# Mutations of a minibinder against the zinc uptake regulation protein

A proline at the start of a helix marks the binding site on the zinc uptake regulation protein of Alphaproteobacteria. The site also includes phenylalanine, leucine and methionine side chains, along with several charged residues.

Target sequence: MRSIKFETLLNYCVKSQKSLTPTRLMVYRTLDKNNKPISAYDIRNDINLHNKKDINISTIYRVLEFWIKLGLVHKISSLNKFLLCLEPKEKHIHMLNFCTKCEKVIETCNKVMGLNFTKVSLKLKFSVNTEKSIEIPVLCSDCK

Starting minibinder, 77 residues: NDEEYEELMERLFERFENIDISNLSPKSRDKLKKLKVKFLKLFMEILENNKKFNPETREEFQEMMEEFREFKIEVYN

Computed backbone of the complex, before any changes:
């Protein structure tokens, strides 16, 4: 159980001048109880089934965008699926190593992988978009 | 029971959000904000406990409801 405490979630929202809502908490909780990436449709279905709701998919995407902007959720674009960020306070570029067979994810950063974008960015006059993650397809040890 | 509790909490949150704060004193606005935080904390605890409530959560809910009752008396007198 590596769920973030309520006070920690509240602190992220206060720092960004944003509000928590029950729907934002329900989406967060659905992500927290899953150890693999999950689609927006499966998030909606889980919430609607377990809370007797009729939340539409557009609401789920708006809530996911809210959490992504706070740096607490990652989107894996190649899977069109979402998961909680394990190291939300890191100022590094997040790297998502996902198993193509079972979709297990190992989150790393550019420093652990030996990639230094700061010097190159200054030299080439571009900025790294830290709101995005680098996706790396892998085979985990259980799927080799 | 637990389903009725969730439905009640959703209705309570809607009531908090529908309170017109434009005419509230700074003290009353702060009190309402603290009530909303207590509500969201209880809601998350219920979600974390797989929607089971325990005696401690029930006591916290009753305390929050009394604070809200006192807030309404203060604002609408």
């Amino acid at each position: 159980m590596r769920s973030i405490k309520f006070e920690t979630l509240l602190n992220y929202c206060v720092k960004s001048q944003k509000s928590l809502t029950p729907t934002r908490l329900m989406v967060y909780r659905t992500l927290d109880k899953n150890n693999k990436p999950i689609s927006a449709y499966d998030i909606r279905n889980d919430i609607n089934l377990h809370n007797k709701k009729d939340i539409n998919i557009s609401t789920i995407y708006r809530v996911l965008e809210f959490w992504i902007k706070l740096g607490l959720v990652h989107k894996i674009s190649s899977l069109n699926k979402f998961l909680l960020c394990l190291e939300p306070k890191e100022k590094h570029i997040h790297m998502l190593n996902f198993c193509t067979k079972c979709e297990k994810v190992i989150e790393t950063c550019n420093k652990v992988m030996g990639l230094n974008f700061t010097k190159v960015s200054l030299k080439l006059k571009f900025s790294v978009n830290t709101e995005k993650s680098i996706e790396i397809p892998v085979l985990c040890s259980d799927c080799k | 029971n637990d389903e009725e509790y969730e439905e009640l909490m959703e209705r309570l949150f809607e009531r908090f959000e529908n309170i017109d704060i434009s005419n509230l004193s700074p003290k009353s606005r702060d009190k309402l904000k603290k009530l909303k935080v207590k509500f969201l904390k209880l809601f998350m605890e219920i979600l974390e406990n797989n929607k089971k409530f325990n005696p401690e959560t029930r006591e916290e809910f009753q305390e929050m409801m009394e604070e809200f009752r006192e807030f309404k008396i203060e604002v609408y007198n």

All structures and outcomes here are computed by a structure prediction model, so real binding may differ.

Initially, the proline, target P22, meets binder F13 from helix 1 and L40 and F43 from helix 2. Binder helix 2 also covers target F6, L10, L25 and M26, while binder E3, E10 and K41 form salt bridges with target K52, K53 and E7, respectively. Every mutation is in the binder, and each mutant is compared with the parent sequence, the best design up to that point.

## 1. Mutant K36M/M44D

K36M/M44D, in helix 2, is predicted to bind more weakly than the parent sequence. Binder K36 has no stable contact, but M44 lies against target F6, L9, L25 and Y28. The model cannot place the mutant reliably. An uncompensated charge on this nonpolar patch may be costly, although K36M could also contribute.

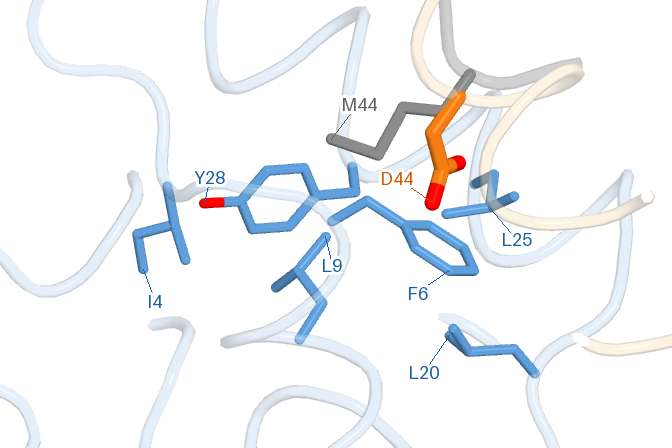
M44D overlaid on the parent's pose near target F6, L9, L25 and Y28, with the old side chain gray, the new one orange and target residues blue. These views use one predicted model apiece and draw its polar contacts as dashes; the text follows the consensus of the predictions, so the two can differ.

## 2. Mutant E10F/E14D

With E10F/E14D, in helix 1, predicted affinity is much higher. Binder F10 trades the glutamate's salt bridge for packing against target M26, N51 and K53. D14 takes over the bridge to target K53, whereas E14 had no regular partner, and binder F13 gains target T23, M26 and K53. The pair seems to add nonpolar contact while preserving charge pairing. Both mutations are carried forward.

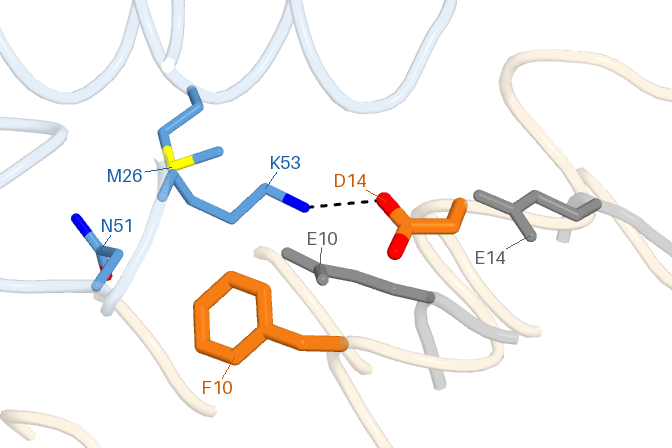
E10F/E14D with target M26, N51 and K53.

## 3. Mutant F13L/L40K

F13L/L40K is far less likely to bind, by the model. In the parent sequence, binder F13 touches target P22, T23, M26 and K53, and binder L40 sits among target F6, L20, P22 and L25. No dependable complex emerges for the mutant. A shorter reach at position 13 and a charge in nonpolar surroundings at 40 are both plausible causes.

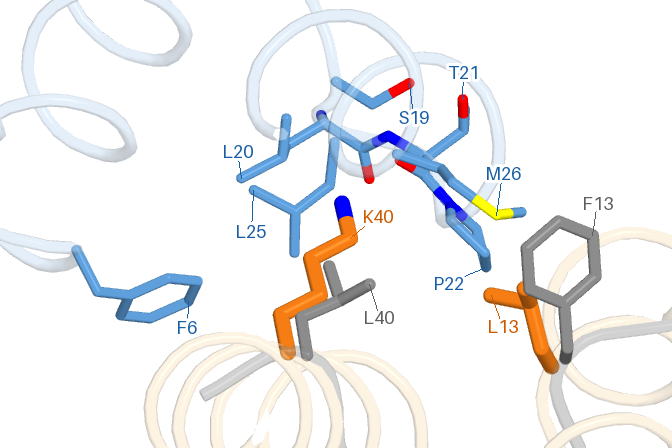
F13L/L40K superimposed on the parent's pose, with target F6, L20, P22, L25 and M26.

## 4. Mutant E6W/D14T/F43D

E6W/D14T/F43D is greatly inferior by the score, and its placement is uncertain. Binder E6 only grazes target H50, but D14 pairs with target K53, and F43 rests on target P22 and M26. Losing a salt bridge while putting a carboxylate against nonpolar side chains may explain the decline.

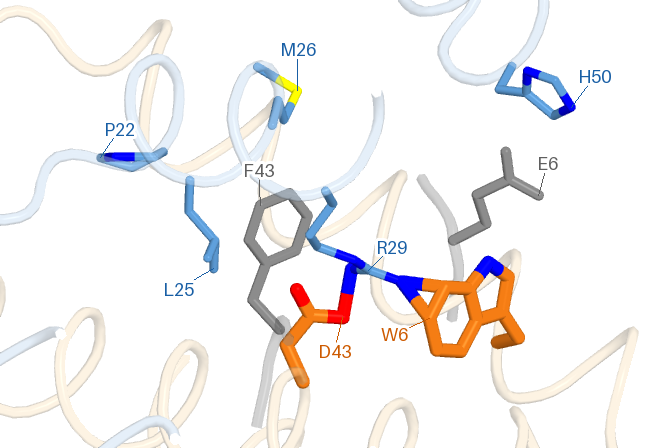
F43D and E6W with target P22, L25, M26, R29 and H50.

## 5. Mutant K41R/K51E

For K41R/K51E, predicted affinity is much lower. Binder R41 keeps the lysine's contact with target F6 and its salt bridge to E7. In the binder loop, E51 loses the hydrogen bond to the backbone of target H50, and the bridge from binder E3 to target K52 also disappears. This points toward K51E, though the contacts do not fully explain so large a drop.

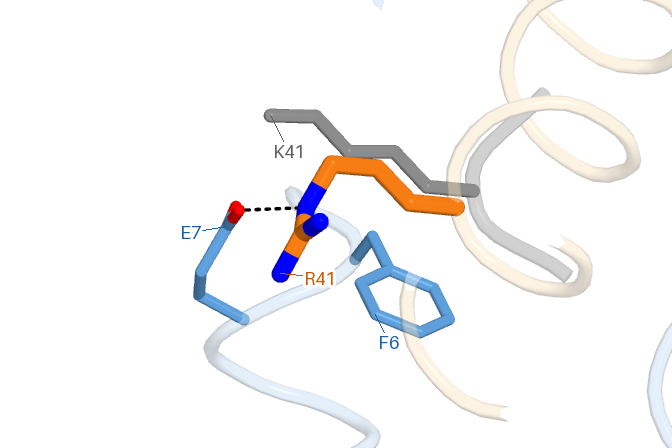
K41R with target F6 and E7.

## 6. Mutant K41R/M44D/E48F

K41R/M44D/E48F, all in helix 2, is predicted to bind more tightly. Binder D44 still touches target F6 and L25 and adds salt bridges to R2 and R29. Position 48 shifts from target R29 to M1 and R2, R41 keeps its partners, and binder K36 gains a hydrogen bond to target S19.

M44D also appears in mutant 1, so its effect may depend on its neighbours: here, target arginines offset the charge. All three mutations enter the parent sequence, with their individual contributions unresolved.

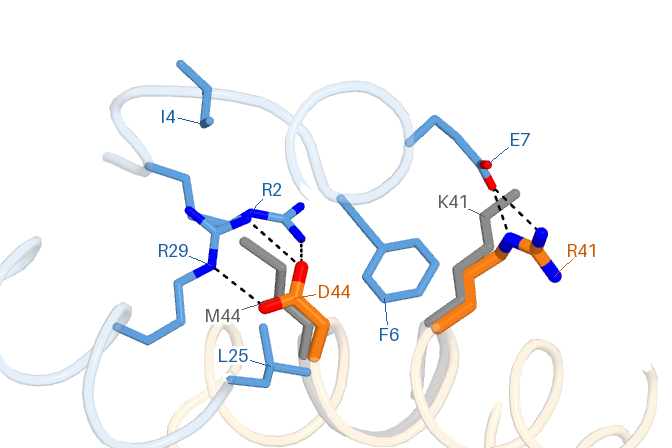
M44D and K41R with target R2, F6, E7, L25 and R29.

## 7. Mutant V37M/E45Y

V37M/E45Y, in helix 2, is inferior by the score. Methionine at binder position 37 meets target L10 just as valine does. Y45, however, gives up the glutamate's salt bridge to target R2 without finding another partner, and binder K36 loses its bond to target S19. These polar losses are the likelier cause.

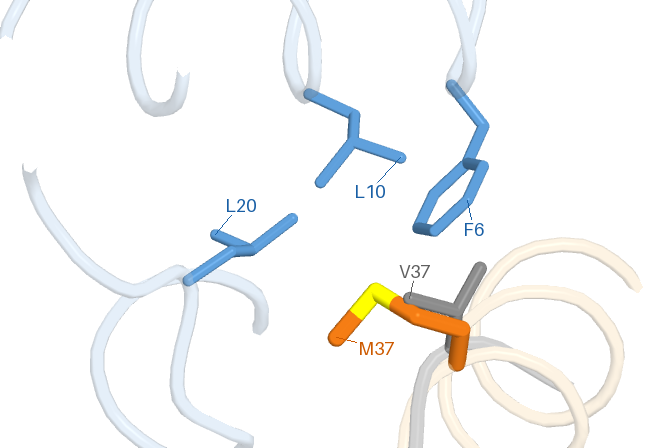
V37M with target F6, L10 and L20.

## 8. Mutant F16L/E17Q

F16L/E17Q, in helix 1, is predicted to bind far more weakly. Binder F16 and E17 both lie against target P22, and E17 hydrogen-bonds to the backbone and side chain of target T23. Neither replacement holds a contact, and binder F13 loses target T23 and M26. Carboxylates suit the exposed backbone amides at the start of a helix, so neutral glutamine may be a poor substitute.

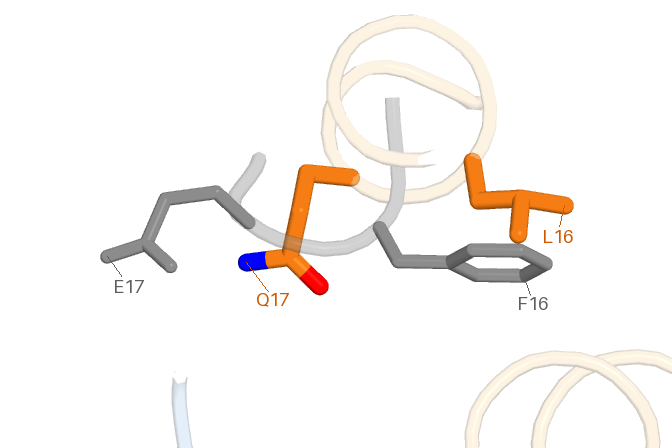
F16L/E17Q with the old binder overlaid on the new pose and no target residue near enough to draw.

## 9. Mutant F13A/L40A/F48Y

With F13A/L40A/F48Y, predicted affinity falls sharply. Of their former target partners, binder position 13 retains only P22 and position 40 only F6. Y48 contacts target R29 in place of M1 and R2. The alanines probably leave too much of the nonpolar surface uncovered.

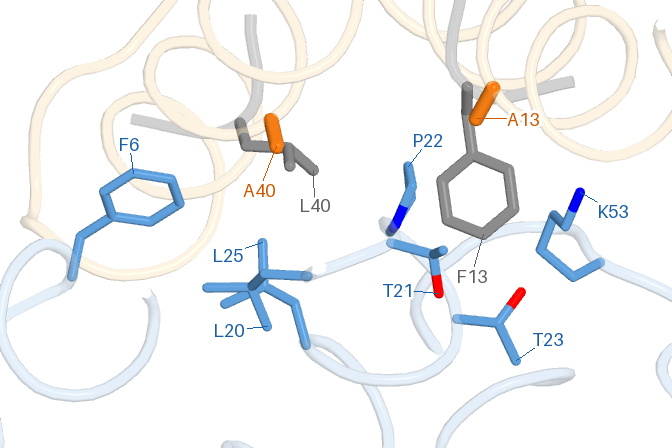
F13A and L40A with target F6, L20, P22, T23, L25 and K53.

## 10. Mutant D14S/R41E

D14S/R41E makes binding much less likely, by the model, which finds no convincing arrangement of the chains. Serine cannot keep the salt bridge from binder D14 to target K53, and glutamate puts a like charge where binder R41 paired with target E7. Lost attraction and new repulsion may both contribute.

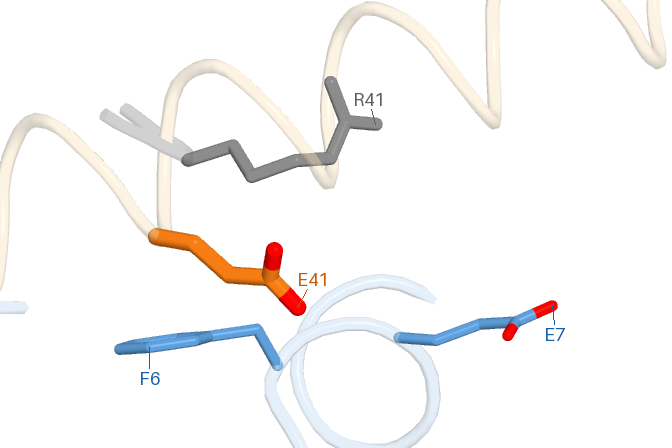
R41E with target F6 and E7.

## 11. Mutant F10N/D44I

F10N/D44I is far inferior by the score and cannot be positioned with confidence. Asparagine removes the binder ring that lies against target N51 and K53, while isoleucine removes the charge paired with target R2 and R29. Earlier parents manage with methionine at 44, so nonpolar character there is unlikely to be the whole explanation.

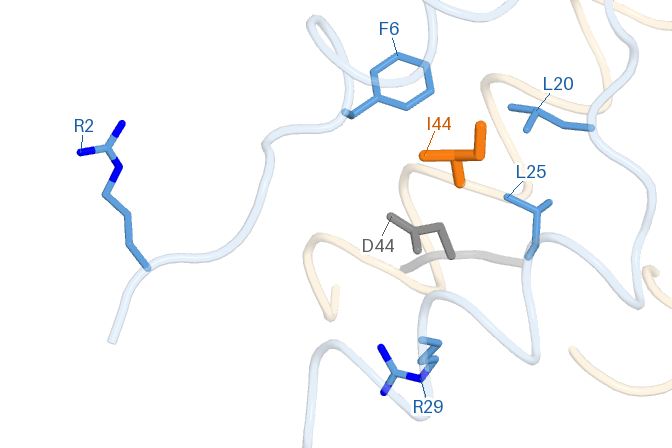
D44I with target R2, F6, L20, L25 and R29.

## 12. Mutant F13L/D14Y/K51L

For F13L/D14Y/K51L, predicted affinity is far lower, and the binding geometry is unresolved. The mutations remove the binder ring beside target P22, the acid paired with target K53, and the lysine bonded to the backbone of target H50. F13L again accompanies a large decline, but any of these losses could matter.

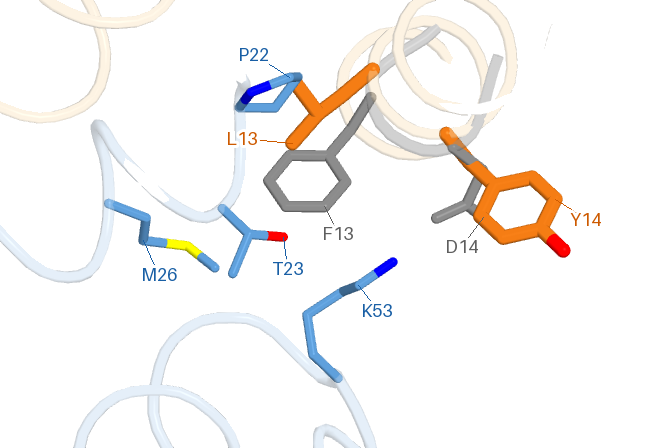
F13L and D14Y overlaid on the parent's pose, with target P22, T23, M26 and K53.

## 13. Mutant F16Y/L40H

F16Y/L40H is predicted to bind much more weakly, with no trustworthy bound structure. Tyrosine adds a hydroxyl to a binder ring touching target P22. Histidine brings a polar ring to where leucine fits among target F6, L20, P22 and L25. Together with the lysine and alanine mutants, this suggests a preference for nonpolar bulk at binder position 40.

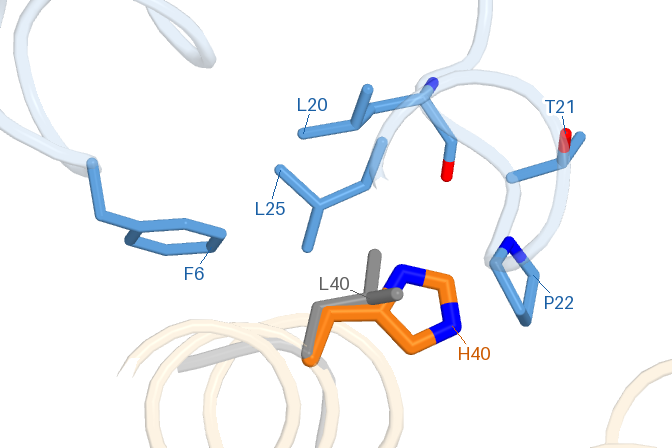
L40H superimposed on the parent's pose, with target F6, L20, T21, P22 and L25.

## 14. Mutant F10W/F13H/E45D

F10W/F13H/E45D is much less likely to bind, according to the model. Binder W10 keeps target N51 and K53 and adds M26, but H13 holds only target P22, and binder E17 loses its hydrogen bonds to target T23. D45 no longer pairs with target R2, perhaps because it is shorter than glutamate. These losses apparently outweigh any benefit from tryptophan.

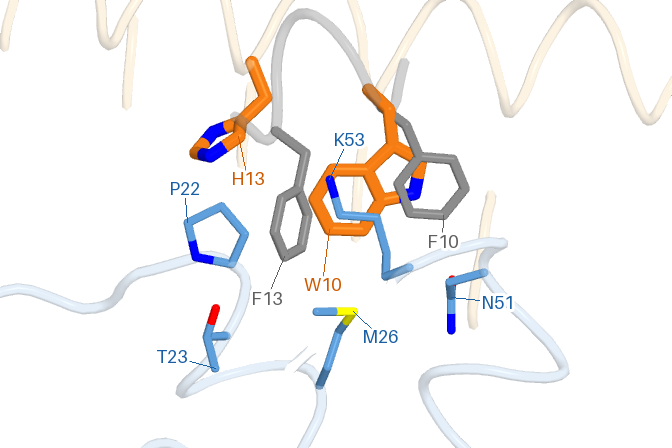
F10W and F13H with target P22, T23, M26, N51 and K53.

## 15. Mutant E6L/F13H

E6L/F13H lowers predicted affinity greatly. Binder L6 reaches target N51, where glutamate only brushed H50, but H13 again retains just target P22. Binder D14 loses its bridge to target K53, and E17 its bond to the backbone of target T23. Since both histidine mutants disturb E17, phenylalanine at 13 may help seat this stretch of helix 1.

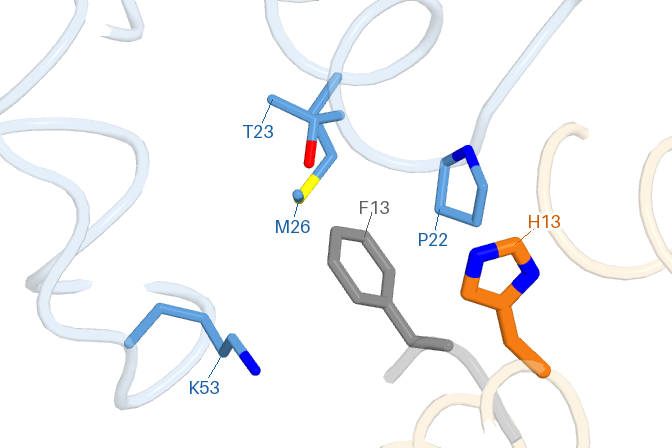
F13H with target P22, T23, M26 and K53.

## 16. Mutant F13A/L40A/K51F

By the score, F13A/L40A/K51F is far inferior to the parent sequence. As in mutant 9, the alanines keep only target P22 and F6, respectively. Binder F51 exchanges the hydrogen bond to target H50 for contact with target N51, and binder E17 releases target T23. A similar outcome with a different third mutation implicates the alanine pair.

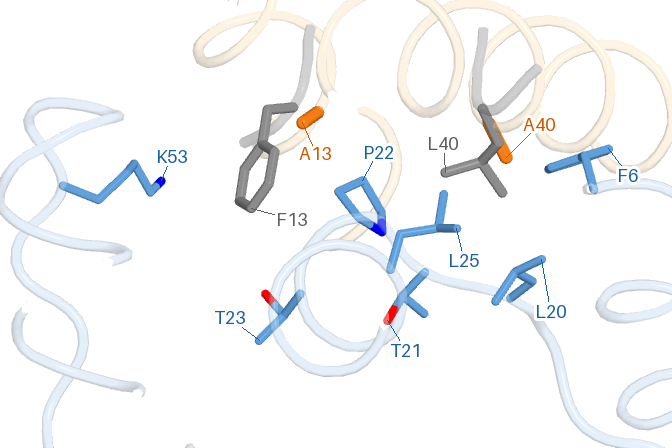
F13A and L40A beside target F6, L20, P22, T23, L25 and K53.

## 17. Mutant R41M/F48M

R41M/F48M leaves predicted affinity essentially unchanged. Binder M41 still touches target F6 but lacks the salt bridge to E7, and M48 meets target R29 instead of M1 and R2. Binder F43 and L47 gain target P22 and R29, respectively. The bridge therefore seems dispensable, or its loss is compensated. The parent sequence is retained.

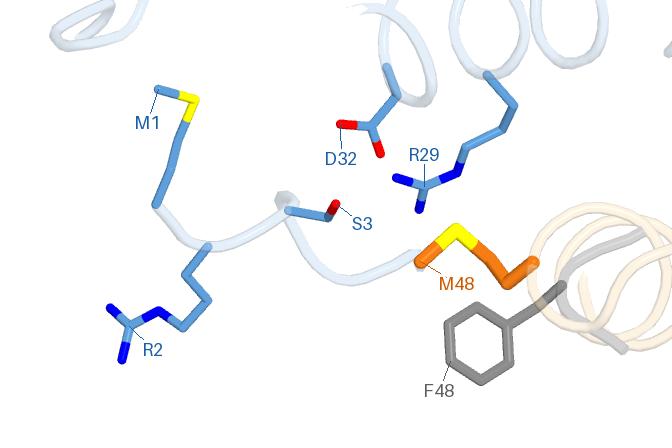
F48M with target M1, R2, S3, R29 and D32.

## 18. Mutant F48W/K51N

F48W/K51N is predicted to bind more tightly. Binder W48 keeps target M1 and R2 and extends to R29, D32 and K33. Binder N51 preserves the hydrogen bond to the backbone of target H50 and adds one to target N51. Binder N50 and the L47 backbone also gain hydrogen bonds to target K33. The broader ring and the added polar contacts may both help, and both mutations are kept.

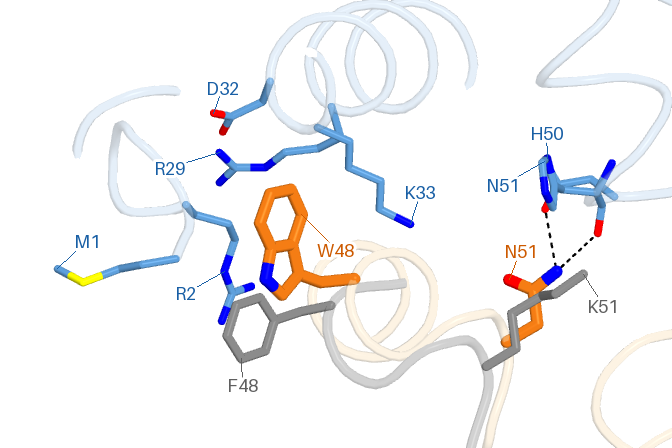
F48W/K51N with target M1, R2, R29, D32, K33, H50 and N51.

## Final design

Mutant 18 is the best design overall. It differs from the start by E10F/E14D/K41R/M44D/E48W/K51N, has much higher predicted affinity, and forms a confidently modelled interface.

Final sequence: NDEEYEELMFRLFDRFENIDISNLSPKSRDKLKKLKVKFLRLFDEILWNNNKFNPETREEFQEMMEEFREFKIEVYN

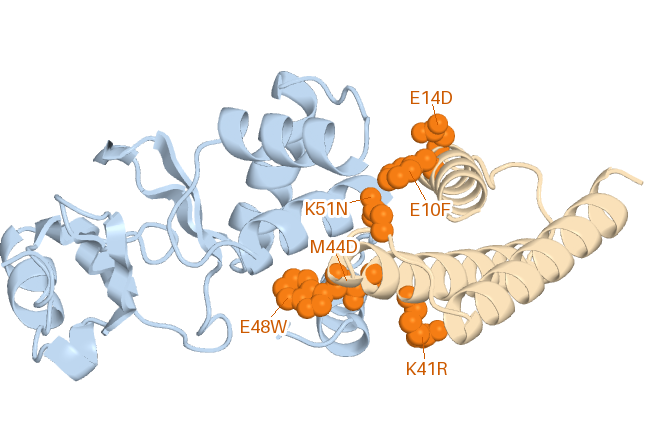
The whole final complex, with the target pale blue, the binder pale orange and side chains that differ from the start as orange spheres.

## What the target favors

The predictions favor a nonpolar core around target P22, F6, L25 and M26. Binder F13 and L40 appear central, supported by F16, F39 and F43. Aromatic rings extend this core on either side, with binder F10 against target N51 and K53, and binder W48 against target M1, R2, R29, D32 and K33.

Around the core, the model favors acidic binder residues with specific target partners: D14 with K53, E17 with T23, D44 with R2 and R29, and E45 with R2. Binder position 51 suits a hydrogen-bond donor such as asparagine, while position 41 accepts lysine, arginine or methionine against target F6.

The predictions disfavor mutants that shrink binder positions 13 or 40 or make them polar, that remove the paired acids, or that place an acid at 41, 43 or 51. Because every mutant combines several changes, these preferences for single positions remain inferences.